# Fitting a nanobody to the strands of an FHA domain

How does a binder cover greasy side chains while satisfying the polar groups among them? This site, on an FHA domain-containing protein from an uncultured Parolsenella species, mixes valines and methionines with exposed backbone and acidic loops. Every structure and ranking here is a computer prediction, and none is a measurement of binding.

Target: MSPSCVRVSCGDMTVPMEVGKEGLVLGREPGCDVVIDHPEVAARHLVLLFRDGVLFAQGLGAANSVLVNGWVLAGLCPLRCGDVVEVRGAGVTIRPWPAAGGRG

Starting nanobody: QVQLQESGGGLVQAGGSLRLSCAASGNTSSFSNVGWYRQAPGKEREFVAAIYRRDRTTYADSVKGRFTISRDNAKNTVYLQMNSLKPEDTAVYYCASFFYSYWGQGTQVTVSS

Folding the sequences together gives this model.
Amino acid sequence: MSPSCVRVSCGDMTVPMEVGKEGLVLGREPGCDVVIDHPEVAARHLVLLFRDGVLFAQGLGAANSVLVNGWVLAGLCPLRCGDVVEVRGAGVTIRPWPAAGGRG
Amino acid sequence: QVQLQESGGGLVQAGGSLRLSCAASGNTSSFSNVGWYRQAPGKEREFVAAIYRRDRTTYADSVKGRFTISRDNAKNTVYLQMNSLKPEDTAVYYCASFFYSYWGQGTQVTVSS
Repeated sequence: MSPSCVRVSCGDMTVPMEVGKEGLVLGREPGCDVVIDHPEVAARHLVLLFRDGVLFAQGLGAANSVLVNGWVLAGLCPLRCGDVVEVRGAGVTIRPWPAAGGRG
Repeated sequence: QVQLQESGGGLVQAGGSLRLSCAASGNTSSFSNVGWYRQAPGKEREFVAAIYRRDRTTYADSVKGRFTISRDNAKNTVYLQMNSLKPEDTAVYYCASFFYSYWGQGTQVTVSS
């Protein structure tokens, strides 16, 4: 039911990304899969995981630093289409996005 | 804190090829996430392609199979190889270090039929 793709937005930029088996780590440090050099972003801020057909988000930084649908993310949170993950204070949002039909 | 300079634009006939370059200077440690966007006259800027950690890539549907993004870390440069160009690809192409709202000045690509 959950898509394996997300759209990541910041300001007027939106980037589609595949989470994949290895997941995606977002954070400020250069070793992250997606590097966000912003003061409100921890060295390793959150991870997106796709396991058994379900997309998850898990916070890696400070408590209260990631919201899902306006609520503080706690633990490993399953995501569905329509959910909005927010990197608090950084202006970055992440939305599960169905893979385009017919995408080879 | 990163400075981006696009180059390689120009006029080309339909079916032709161009290679765009985006060279970074300044704090190049934030050059991990680079994207190309384009804006045609009277249209909103749209995503074209991006490259990020471990050379993972993503493409807009309209360019997949024709455009290839790549990176040369030794030169701090990202490339967009554009093949099989169509008049619809005519636009100003911008590189960006995405998530930091830093844009290059743009390079014009014009594809004549």

Numbering runs sequentially along each chain rather than by an antibody scheme. Target residues are labelled as such, and all others belong to the nanobody. Each mutant is built from, and compared with, the current lead, initially the starting nanobody.

## CDR2 and CDR3 along the target's strands and loops

R56N shortens a CDR2 arginine that hydrogen-bonds to the backbone of target E18. The mutant ranks level with the lead and is set aside. N56 finds no lasting partner, while R53 gains a bond to the backbone of target P30, which may compensate.

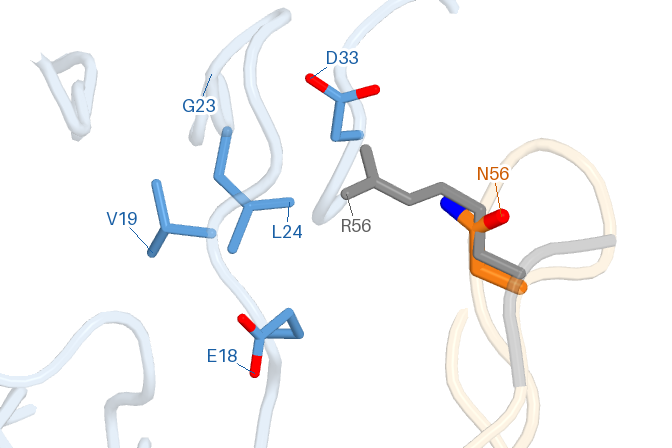
R56N near target E18, G23 and L24, with the old side chain gray, the new one orange and target residues blue. The close-ups each come from a single predicted structure, whose polar contacts are dashed; a bond that most other predictions lack is treated as absent in the text.

R53G removes a CDR2 side chain that lies against target D33. It ranks far higher and becomes the current lead. G53 forms a backbone-to-backbone hydrogen bond with target D33, R56 trades its bond to target E18 for contact with target L24, and F99 reaches target V92. Glycine's small size and flexibility probably let the two main chains meet.

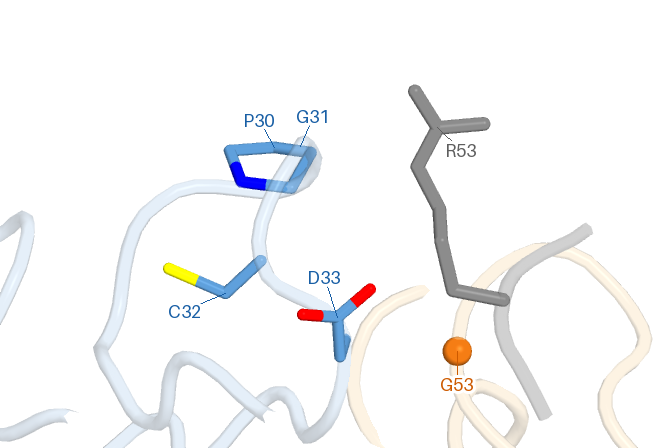
R53G beside target P30, G31, C32 and D33.

G53I fills that position again, while F98H replaces a CDR3 ring resting on target M13 and V15. The pair ranks far lower and is discarded. No reliable bound arrangement emerges. Isoleucine may obstruct the backbone approach, or polar histidine may suit the greasy strand poorly, but their effects cannot be separated.

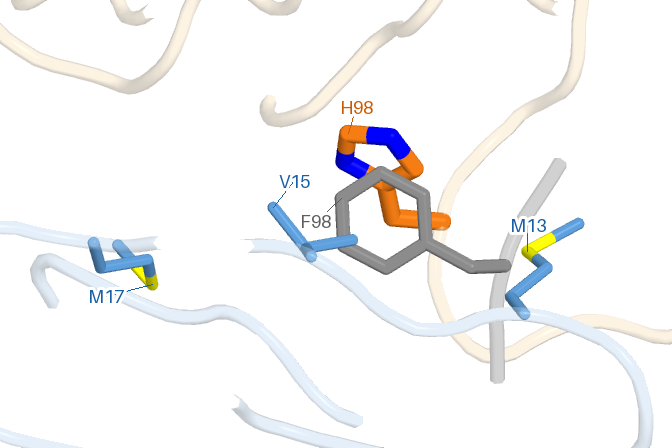
F98H with target M13, V15 and M17.

## The rim around target D37 and the flanks of the site

S29Y enlarges a CDR1 serine that only grazes target D37. The ranking holds steady, so serine stays. The tyrosine makes no persistent contact, suggesting that its ring finds nothing to cover.

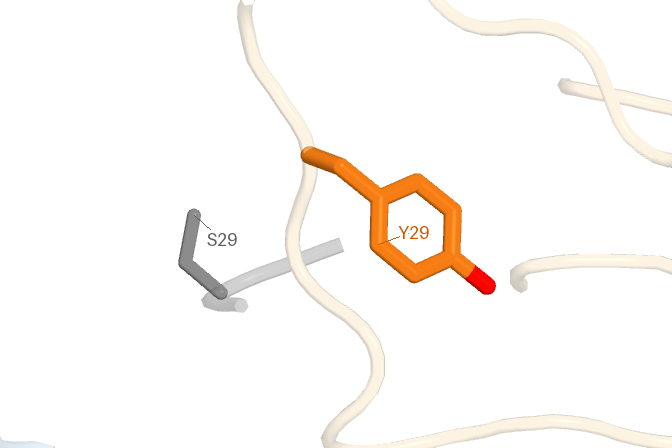
S29Y, with the old binder laid onto the new pose and no target residue close enough to draw.

Y100F deletes the CDR3 hydroxyl that hydrogen-bonds to target D37 in the current lead. The mutant ranks about the same and is not kept. F100 merely brushes the aspartate, while R54 gains a bond to the backbone of target G31 and a salt bridge with target D33. The lost bond appears dispensable or replaceable.

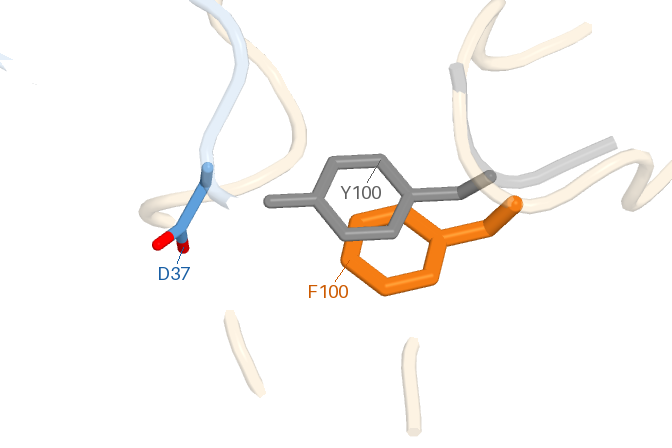
Y100F beside target D37.

Y52R replaces a CDR2 ring touching target M17 and V34, and S97K lengthens a CDR3 serine that skims target M13. Together they leave the ranking and the lead unchanged. R52 retains only target M17, and K97 remains peripheral. Elsewhere, the changes include a new R54 salt bridge with target D33 and R56's release of target G23 and L24, so gains and losses may cancel.

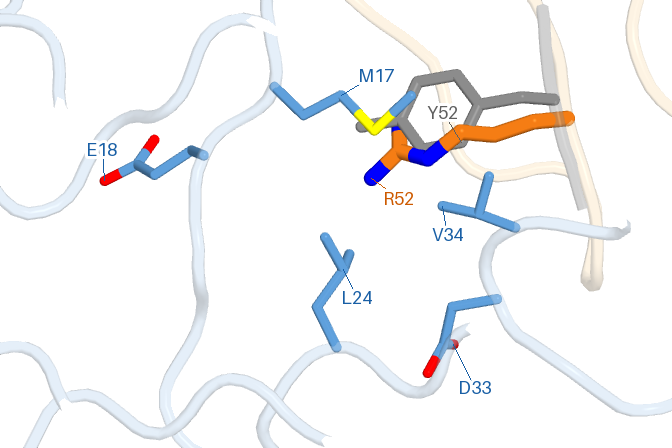
Y52R among target M17, E18, L24, D33 and V34.

## CDR2 at target P16

T58A trims a threonine that both leans on target P16 and hydrogen-bonds to its backbone. It ranks alongside the lead, which stands. Alanine keeps the nonpolar contact without the bond, so the hydroxyl seems inessential here.

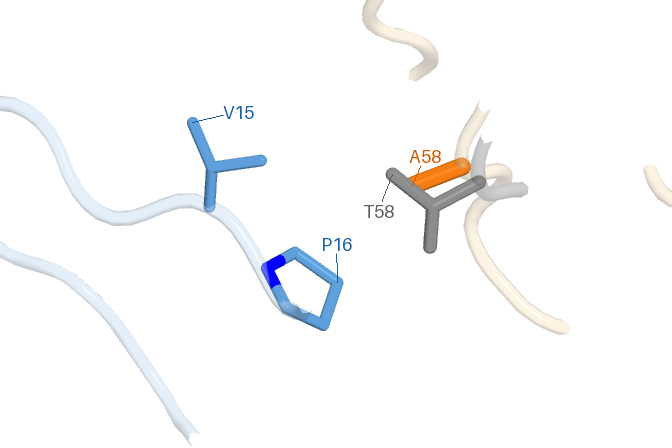
T58A beside target V15 and P16.

T58I exchanges the same bonding threonine for a larger, wholly nonpolar residue. It ranks neither higher nor lower and is left behind. I58 touches target P16 and M17, and the extra contact may offset the missing hydrogen bond.

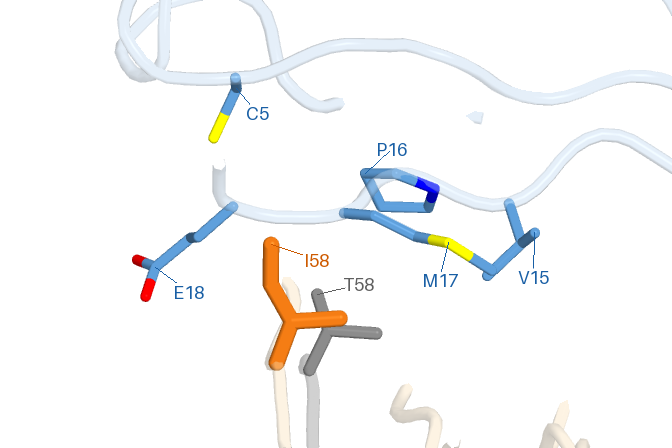
T58I near target V15, P16, M17 and E18.

## The hydrophobic patch and its margins

F99I shrinks a CDR3 ring lying among target V8, C10, V34, I36 and V92, while Y100S removes the tyrosine bonded to target D37. This mutant ranks higher, and both substitutions enter the lead. I99 touches just target V34 and I36, S100 has no stable partner, and A50 now meets target V15. Less bulk may let the nanobody settle more comfortably, though neither substitution can be credited alone.

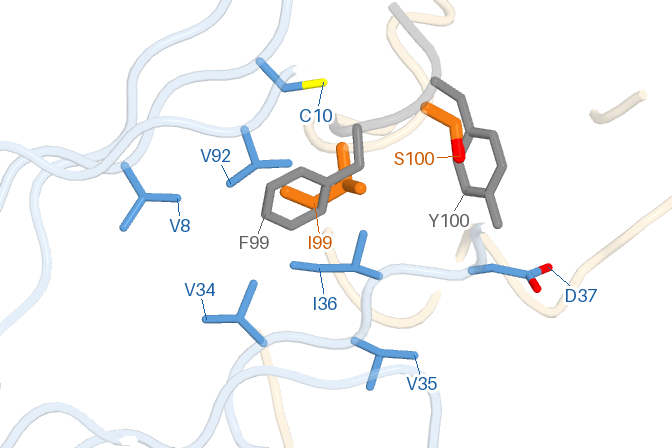
F99I and Y100S near target V8, C10, V34, I36, D37 and V92.

S29A removes a CDR1 hydroxyl that now hydrogen-bonds to target D37. With no real change in rank, serine is retained. Alanine still rests against the aspartate, and R56 loses contact with target L24. The bond probably adds little because water can satisfy the same groups at the rim.

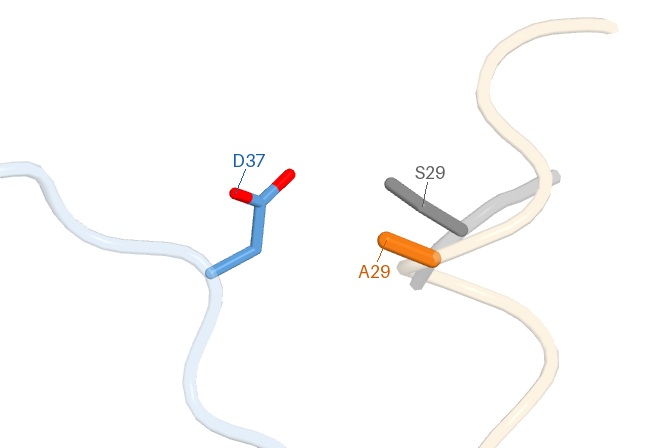
S29A beside target D37.

F98W enlarges the CDR3 ring that now covers target M13, V15 and M17. It ranks lower, so phenylalanine stays. Tryptophan keeps those contacts and adds target V8. The larger ring may crowd a space that phenylalanine already fills, a reminder that more contact need not mean stronger predicted binding.

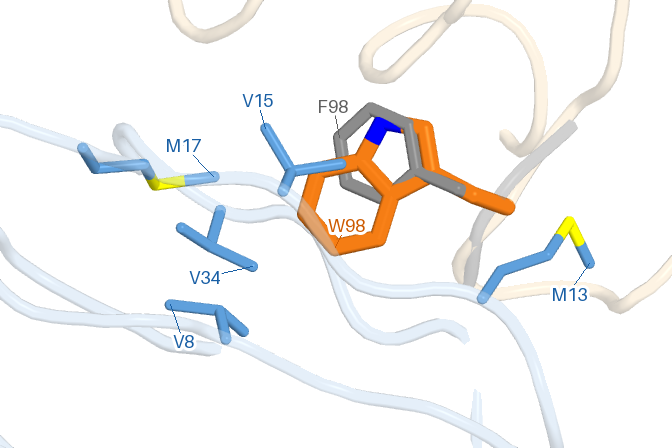
F98W among target V8, M13, V15, M17 and V34.

T28S takes a methyl group from a CDR1 residue with no consistent target contact. The mutant ties with the lead and is not adopted. Serine is equally detached, which probably explains the indifference, although R56 again lets go of target L24.

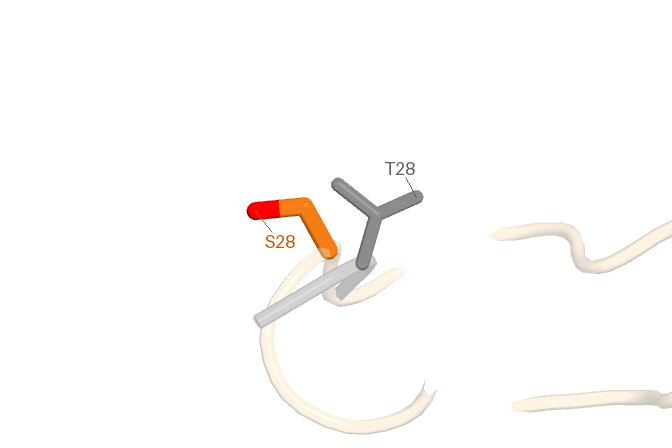
T28S, with no target residue near enough to draw.

S101N places an amide where a CDR3 serine lightly touches target C10, G11 and M13. The ranking hardly moves, and the lead is unchanged. Asparagine also brushes target D12, while R56 loses target L24. Such glancing contacts seem to contribute little.

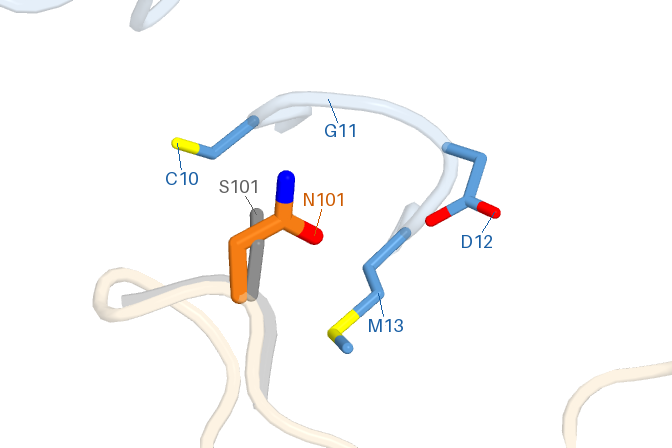
S101N near target C10, G11, D12 and M13.

## The strand from target M13 to E18

Y52H changes the CDR2 ring resting on target M17, and F98W accompanies it, enlarging the ring over target M13, V15 and M17. The combination ranks far lower and is dropped. H52 touches target V15 and M17, while W98 shifts toward target V8 and C10 and leaves target M17. Since F98W alone costs less, histidine probably adds to the penalty, at least beside tryptophan.

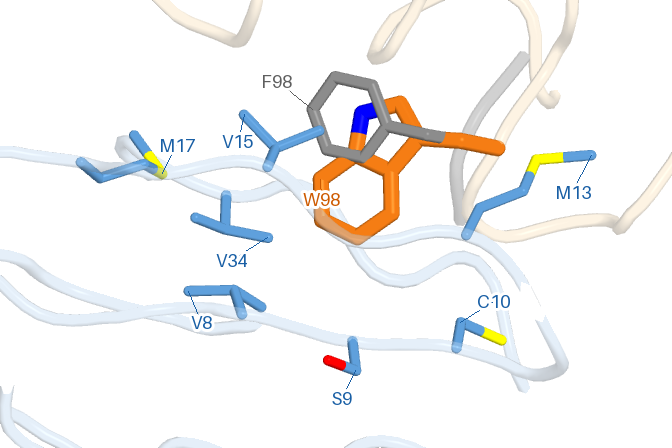
F98W near target V8, C10, M13, V15 and M17.

T58L puts leucine in place of the threonine that contacts target P16 and bonds to its backbone. This mutant ranks far lower, and threonine remains. L58 spreads across target P16, M17 and E18, Y52 gains contacts with target E18 and L24, and A50 loses target V15. Isoleucine was tolerated in an earlier lead, so size alone is an unlikely cause. Leucine branches farther from the backbone and may push the neighbouring surfaces out of position.

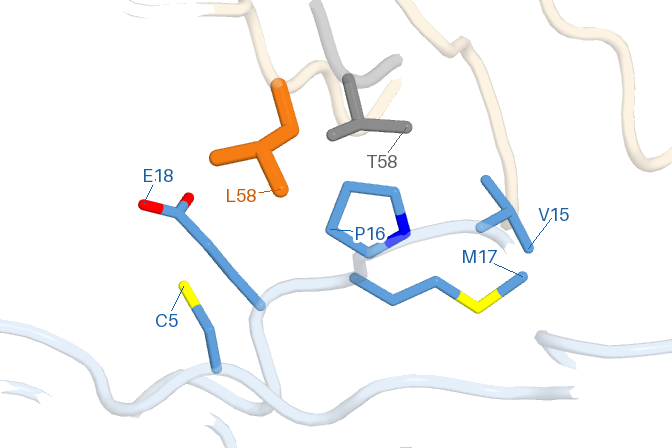
T58L against target P16, M17 and E18.

Y52S removes the ring that lies on target M17. The result ranks on a par with the lead, which keeps its tyrosine. S52 hydrogen-bonds to the backbone of target D33, R54 meets target G31 and W103 meets target D12, while F98 loses target M17. New contacts apparently make up for the lost nonpolar ones.

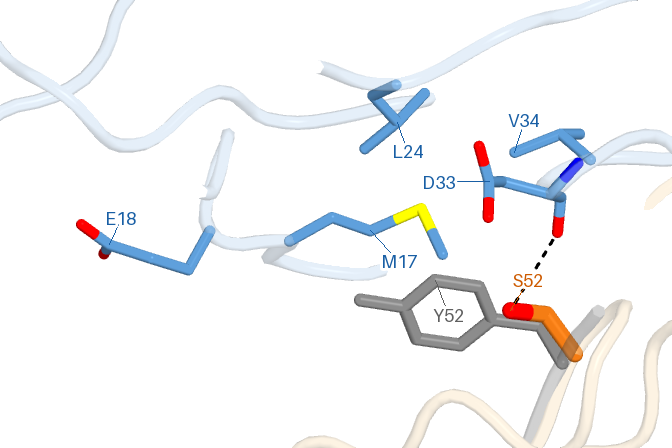
Y52S near target M17, L24, D33 and V34.

T58S keeps the hydroxyl that bonds to the backbone of target P16 but removes the adjacent methyl group. It ranks higher and becomes the lead. Serine preserves the bond and gives up the nonpolar contact with the proline. Considering alanine, isoleucine and leucine too, the best fit seems to combine a hydroxyl with minimal bulk, though the contacts alone do not explain the gain.

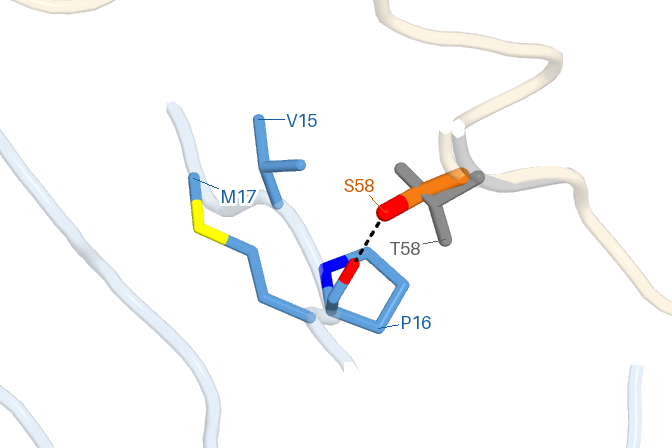
T58S beside target V15, P16 and M17.

## The assembled interface

The best design carries R53G, T58S, F99I and Y100S. It ranks far higher than the starting nanobody, and its interface is predicted with confidence.

Final nanobody: QVQLQESGGGLVQAGGSLRLSCAASGNTSSFSNVGWYRQAPGKEREFVAAIYGRDRTSYADSVKGRFTISRDNAKNTVYLQMNSLKPEDTAVYYCASFISSYWGQGTQVTVSS

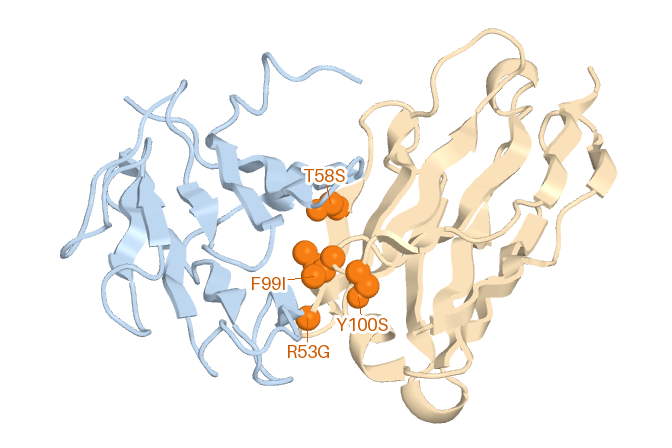
The final complex, with the target pale blue, the binder pale orange and side chains that differ from the start as orange spheres.

The predictions favor a nonpolar centre of moderate bulk. F98 covers target M13, V15 and M17, supported by F47, A50, Y52, A96 and W103. I99 meets target V34 and I36, and is favored as a pair with the small S100.

Around that centre, they favor small residues that bond to exposed backbone: glycine at 53 for target D33 and serine at 58 for target P16. N33 and Y37 add bonds to the backbones of target V35 and T14. R54 and R56 form salt bridges with target D33, although R56 was replaceable in the starting design.

The substitutions tried at 28, 29 and 101 make little difference, and position 52 accepts serine. The predictions argue against tryptophan at 98, especially with histidine at 52, against leucine at 58, and against combining isoleucine at 53 with histidine at 98.